Client: The target is a MarR family winged helix-turn-helix transcriptional regulator from an unclassified Nonomuraea.

Target sequence: MDDSAWHIEEASLVLVEATLDAMAALGDLSVPRLRVLLAVDRHGPMNLRSLAGRLDMSLSAAGRVVDRLDTAGLLSRAPAAHSRREIRITTTPAGREVLERLRAARRQRIGQALEKLAPDDHATLVRVLRRLTEAADS

Starting minibinder: SEEDEKAEKLQKELFAVFDDKSLTDEEKEKKVLEINKEMKKILESSPRSSPRRERIAKFLLDGLIQDEGAASRQEGRFLAFLLSPPR

Co-folded model of the target and the binder:
Amino acid sequence: MDDSAWHIEEASLVLVEATLDAMAALGDLSVPRLRVLLAVDRHGPMNLRSLAGRLDMSLSAAGRVVDRLDTAGLLSRAPAAHSRREIRITTTPAGREVLERLRAARRQRIGQALEKLAPDDHATLVRVLRRLTEAADS
Amino acid sequence: SEEDEKAEKLQKELFAVFDDKSLTDEEKEKKVLEINKEMKKILESSPRSSPRRERIAKFLLDGLIQDEGAASRQEGRFLAFLLSPPR
């Protein structure tokens, strides 16, 4: 029985847990809300239909999550500059700051786990992970 | 286990809801919400051997319930992975 994939899967859950711990520390952030916030931040201003399609989410569900993020001050809805019929969803400065704090907290928690490895194991892991990423991208 | 079988049945039901073209979005959201609530009850009533997976699954389900069925196939597949038996 090949244990390689299982070990990689379990290691990936360590990374997921680091993200959840960071989300809990920031408060009031759920996975659906994070998915929406990340999508808008990464892909820039978009309407609700595009967002829902990108996330494989119903239009009504995406709308509710956007409403909650808007109420929290992390997203904003506004008419496009040249069309009052076109509503654009954008990330606010507060939303970008939440994402920056999440990334920093996640990186810190991963770093703490890596410090428990012997220096040779740490160096090997980083080198192998880089090669794995390159292989997956080719 | 009996709880693993219940969770697996709920996962199959969830994907059947996503695939059912006869349902409106509102009907799908309602069914998804009820399935996620039932899944959460299974997790709360049955300790599992993988505390990490359990914690992640509970966090995901809490958010999906709070956001009233804002689930996608991607969350469903991830939840199925989390609830599968560990080695």

Consultant: All structures and effects discussed here come from computation, not from experimental measurement.

Client: What happens with I to L at position 56 of the binder?

Consultant: Predicted binding is reduced. In the binder's third helix, I56 rests against the target's hydrophobic L13, V16 and L20. Leucine keeps those partners and also reaches E17, so lost contacts do not explain the result. Isoleucine's branching may simply fit this surface better.

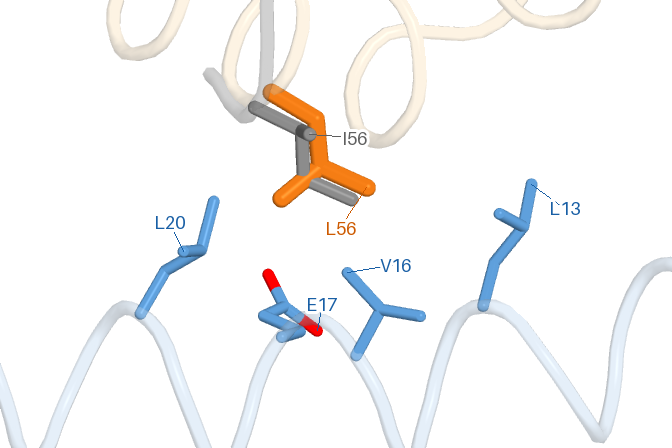
I to L at position 56 beside target L13, V16, E17 and L20, with the old side chain gray, the new one orange and target residues blue. Only one of the repeated predictions is pictured each time, with dashes for its possible hydrogen bonds; only those that persist from model to model count as bonds in the text.

Client: And R to H at position 52, with D to P at position 67?

Consultant: The modelled interface deteriorates sharply, leaving no reliable placement for the binder. Both positions lie in its third helix. R52 normally forms a salt bridge with target E17, and D67 does so with target R33 and R68. Histidine is shorter than arginine and mostly neutral, while proline lacks a charge and can distort a helix. Either mutation could be responsible.

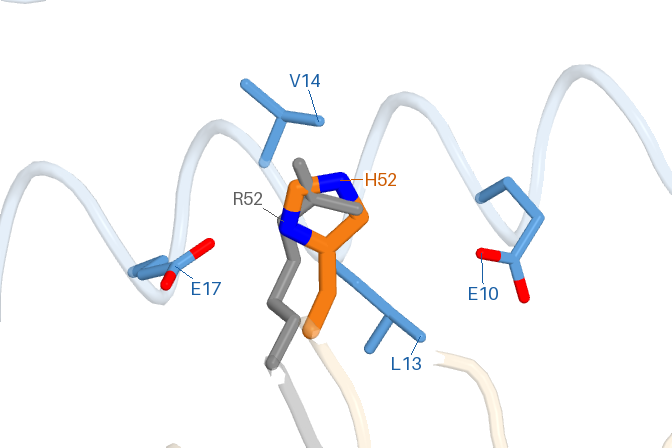
R to H at position 52, with target E10, L13, V14 and E17.

Client: What about E to D at position 29?

Consultant: That is expected to enhance affinity, and it becomes the running best. On the binder's second helix, D29 preserves glutamate's hydrogen bonds to target S58 and S60 and its salt bridge with R64, though it gives up a bond to the A61 backbone. Binder D25 gains a hydrogen bond to the backbone of target L59. The shorter acid may let this helix settle more comfortably.

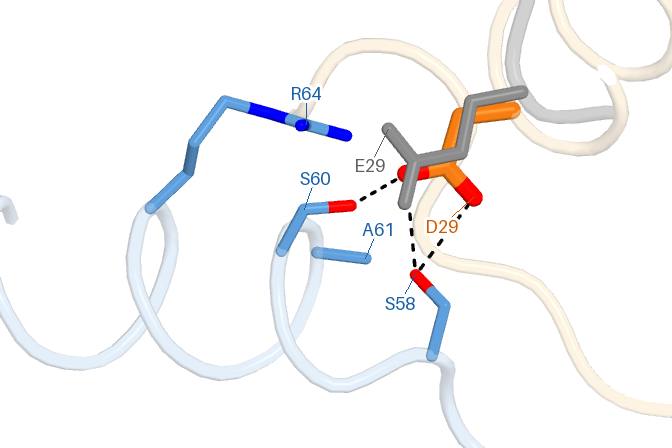
E to D at position 29, with target S58, S60, A61 and R64.

Client: How about D to F at position 29 and S to A at position 50?

Consultant: This mutant is predicted to diminish binding greatly. F29 makes no lasting contact, and binder D25 takes over the bonds to target S58, S60 and R64, suggesting a shifted pose. Binder position 50, in a loop, has no regular partner before or after. Losing the acid is the likelier cause, although the mutations are not separated.

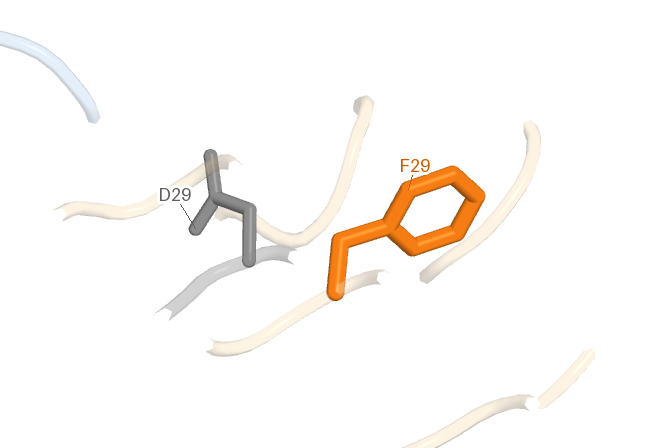
D to F at position 29, with the old binder laid onto the new pose and no target residue near enough to draw.

Client: What does Q to E at position 66 do?

Consultant: Predicted binding is essentially unchanged, so Q66 stays. Near the end of the binder's third helix, either residue bonds through its backbone to target R68. Glutamate adds a salt bridge with target R33, to no evident benefit, perhaps because binder D67 already pairs with that arginine.

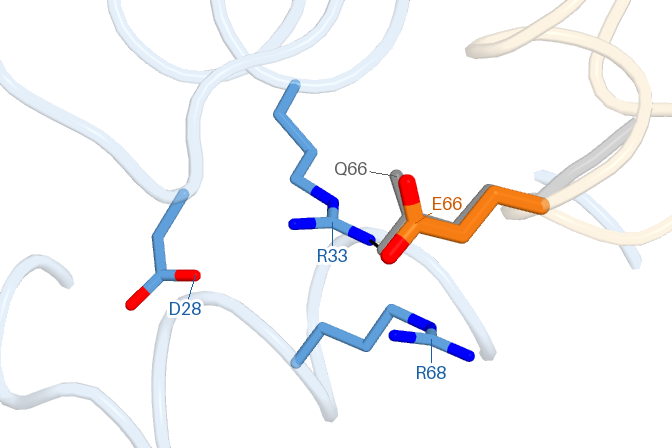
Q to E at position 66, with target D28, R33 and R68.

Client: And D to V at position 67?

Consultant: It is predicted to be harmful. Valine sits against target P32 and V65 and makes a backbone hydrogen bond with R64, but forfeits aspartate's hydrogen bond to S30 and salt bridges with R33 and R68. Binder E68 also loses its bridge to target R68. Hydrophobic contact seems a poor substitute for negative charge among these arginines.

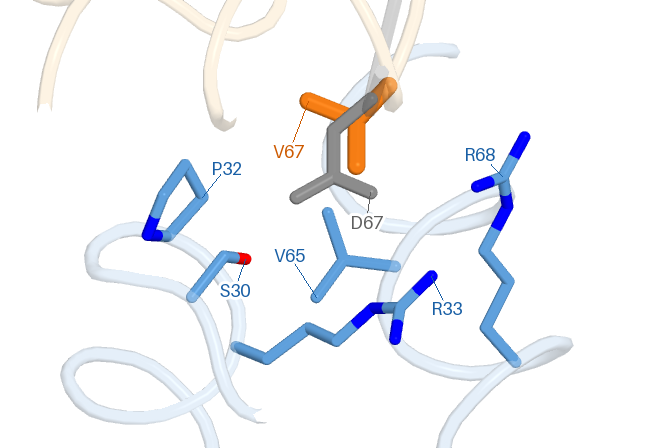
D to V at position 67, with target S30, P32, R33, V65 and R68.

Client: What follows from L to V at position 60?

Consultant: The mutation is predicted to be harmless, without any gain, so the running best keeps leucine. From the binder's third helix, L60 leans on target V31, which the shorter valine only grazes. Binder R87 also leaves target W6. Neither contact appears essential.

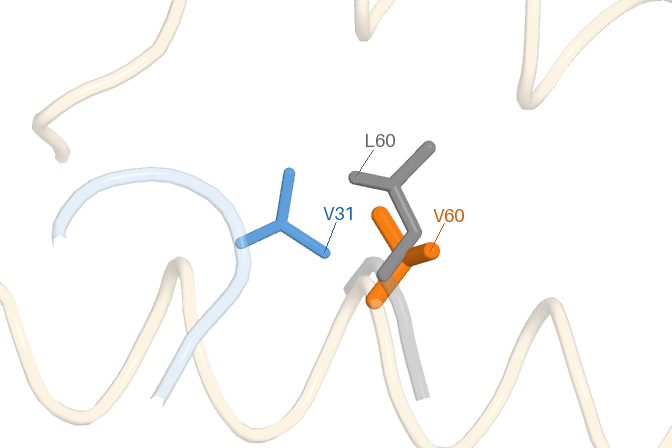
L to V at position 60, with target V31.

Client: How does G to Q at position 69 fare?

Consultant: It is expected to reduce affinity. G69, in the loop after the binder's third helix, only brushes target A61 and R64. Glutamine reaches target P32 and M57, but other binder residues lose out: D25 parts from the target's L59 backbone, D67 from its V65, and E68 from its salt bridge with R68. The loop may need glycine's small size or flexibility.

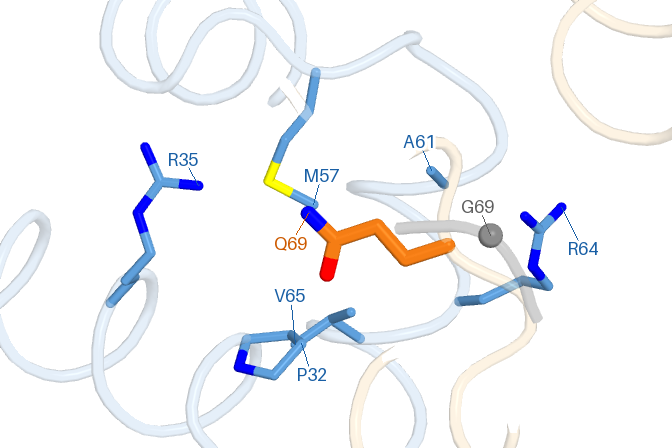
G to Q at position 69, with target P32, R35, M57, A61, R64 and V65.

Client: What about D to E at position 67, together with Q to A at position 74?

Consultant: The modelled interface improves, and both mutations enter the running best. E67 retains the hydrogen bond to target S30 and the salt bridges with R33 and R68, adding close contact with S30 and P32 and a backbone hydrogen bond with R64. In the binder's fourth helix, Q74 by now hardly meets target R35, and A74 just skims target D56. Extra reach with the same charge is a plausible explanation, but alanine's share cannot be separated out.

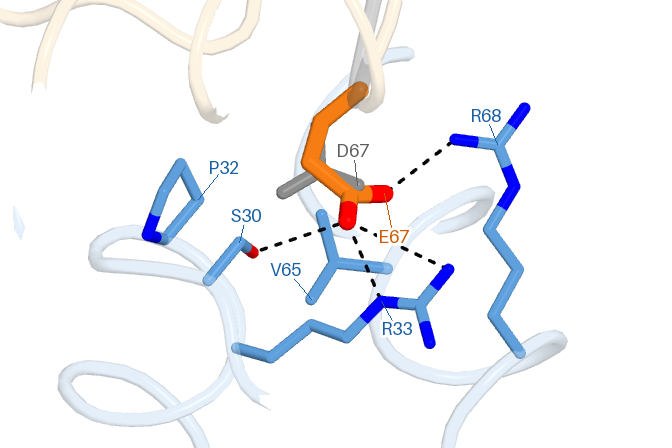
D to E at position 67, with target S30, P32, R33, V65 and R68.

Client: And F to P at position 81?

Consultant: That is predicted to diminish binding. F81, on the binder's fourth helix, lies against target E9 and L13, whereas proline holds on to neither. Binder R73 also loses its backbone hydrogen bond with target D56. Removing the aromatic ring and disturbing the helix could both contribute.

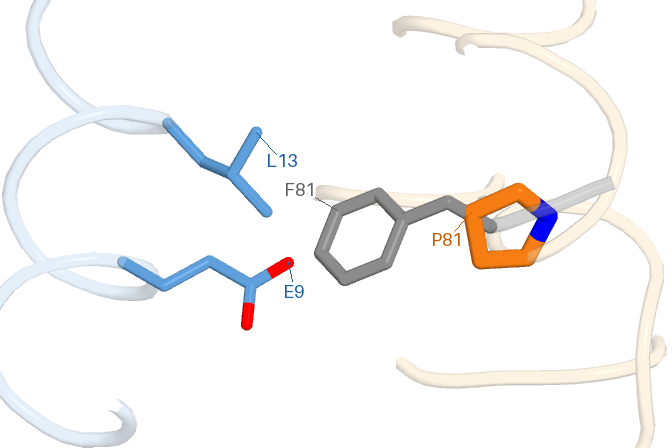
F to P at position 81, with target E9 and L13.

Client: What comes of Q to A at position 11 and N to A at position 36?

Consultant: Predicted binding stays about level, and neither is kept. These positions, in the binder's first and second helices, have no persistent contact with the target before or after, which probably explains the indifference.

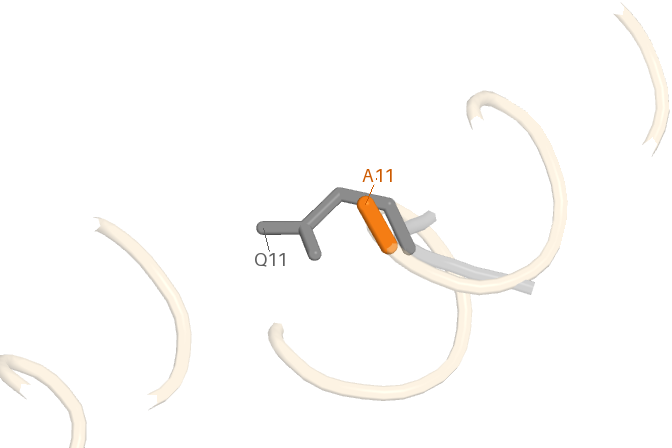
Q to A at position 11, with no target residue close enough to show.

Client: How about R to Y at position 52?

Consultant: The modelled interface deteriorates. Binder R52 stretches along target L13 and V14 and pairs its charge with E17. Tyrosine still touches L13 and E17 but loses V14 and the salt bridge. A neutral ring apparently replaces only part of what arginine supplies.

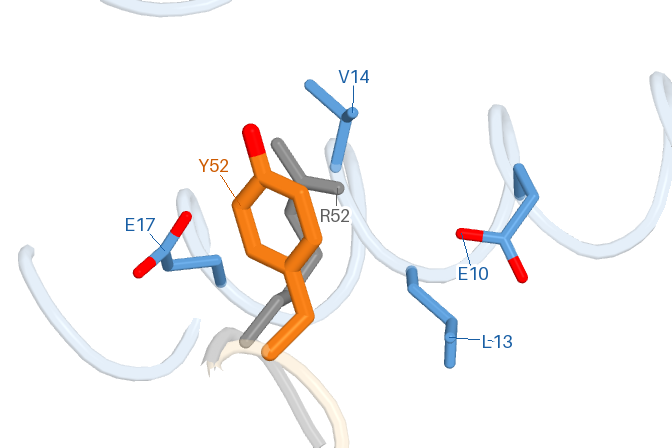
R to Y at position 52, with target E10, L13, V14 and E17.

Client: And A to F at position 7?

Consultant: It is predicted to be harmless but no help, so alanine remains. Neither side chain engages the target from this spot in the binder's first helix, so the added hydrophobic surface finds no partner there.

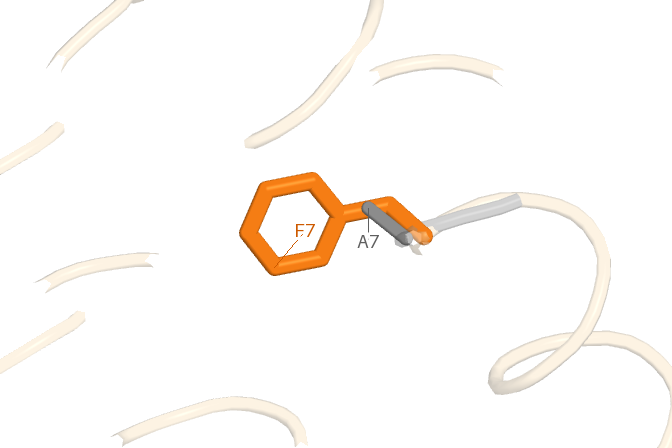
A to F at position 7, with no target residue within drawing range.

Client: What about A to M at position 71, plus E to T at position 75?

Consultant: Predicted binding is roughly unchanged, and the running best stands. In the binder's loop, A71 brushes target D56, and methionine adds only a light touch on M57. In the fourth helix, T75 loses glutamate's salt bridge with target R35, and binder S72 loses its hydrogen bond to the same arginine. Meanwhile, binder R52 gains a salt bridge with target E10. The changes may offset each other, or R35 may contribute little.

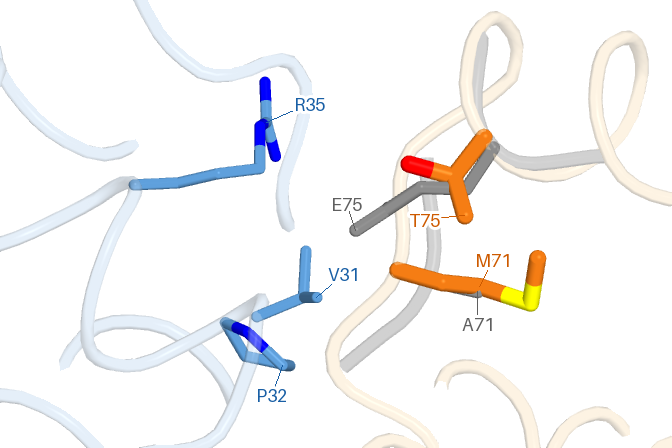
E to T at position 75 and A to M at position 71, with target V31, P32 and R35.

Client: What happens with I to T at position 56 and L to D at position 82?

Consultant: The pair is predicted to be very harmful, and no trustworthy bound arrangement emerges. Binder I56 normally covers target L13, V16 and L20, while L82, in the fourth helix, also meets L13. Putting a polar group and a charge against this hydrophobic patch probably costs too much, though the blame cannot be divided.

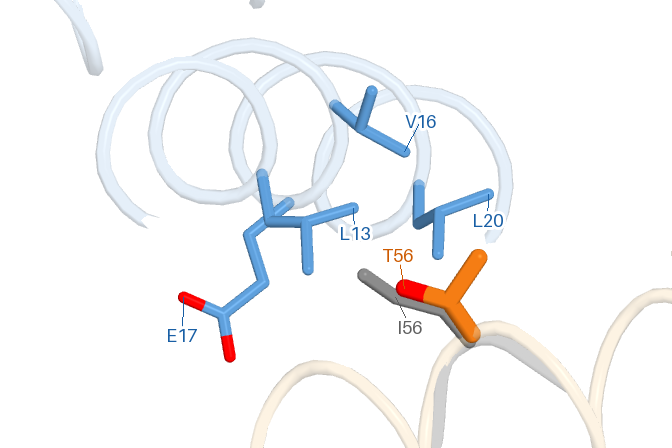
I to T at position 56, with target L13, V16, E17 and L20.

Client: And R to Q at position 52?

Consultant: This is expected to reduce affinity severely, with the binder's position left uncertain. Glutamine lacks the charge that pairs arginine with target E17, and it offers less surface than tyrosine for target L13. That could explain why it fares worse than the ring, and suggests that both charge and bulk matter.

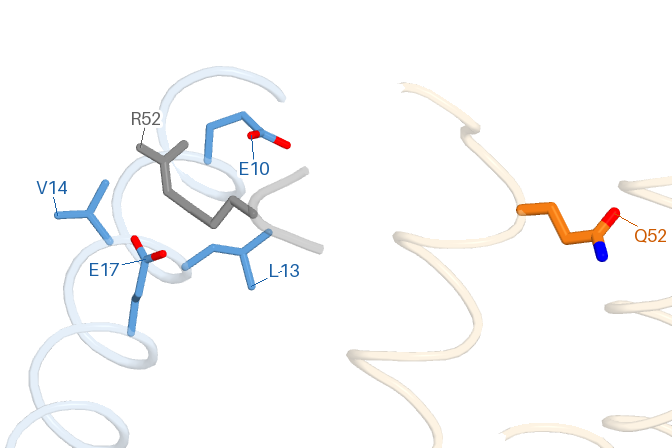
R to Q at position 52, with the mutant laid onto the earlier design's pose beside target E10, L13, V14 and E17.

Client: Which design is best overall?

Consultant: The one carrying E to D at position 29, D to E at position 67 and Q to A at position 74. Its predicted binding is greatly improved over the start, and its interface is modelled with confidence.

Final sequence: SEEDEKAEKLQKELFAVFDDKSLTDEEKDKKVLEINKEMKKILESSPRSSPRRERIAKFLLDGLIQEEGAASRAEGRFLAFLLSPPR

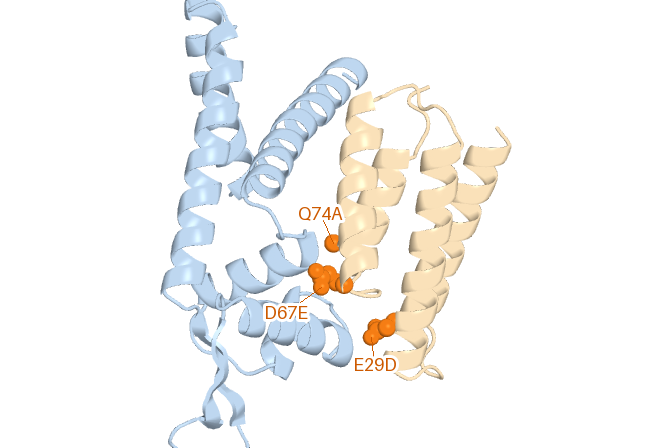
The final complex, with the target pale blue, the binder pale orange and side chains that differ from the start as orange spheres.

Client: So what does this target want from a binder?

Consultant: The predictions favor hydrophobic cover for the target's L13, V16 and L20, supplied by binder I56, F59, F78, F81 and L82, although F59 and F78 are never varied. Beside that patch, they favor arginine at binder position 52, which combines a long side chain with a positive charge for target E17.

The target's basic region calls for acids. Aspartate is preferred at binder position 29, facing target S58, S60 and R64. The best design has glutamate at binder position 67, facing target S30, R33 and R68, with glycine nearby at binder position 69.

The predictions argue against removing those charges, adding polar groups over the hydrophobic patch, enlarging that glycine or introducing proline into the contacting helices. Even leucine for isoleucine at binder position 56 is disfavored, while the mutations tried only at sites away from the target bring no predicted gain.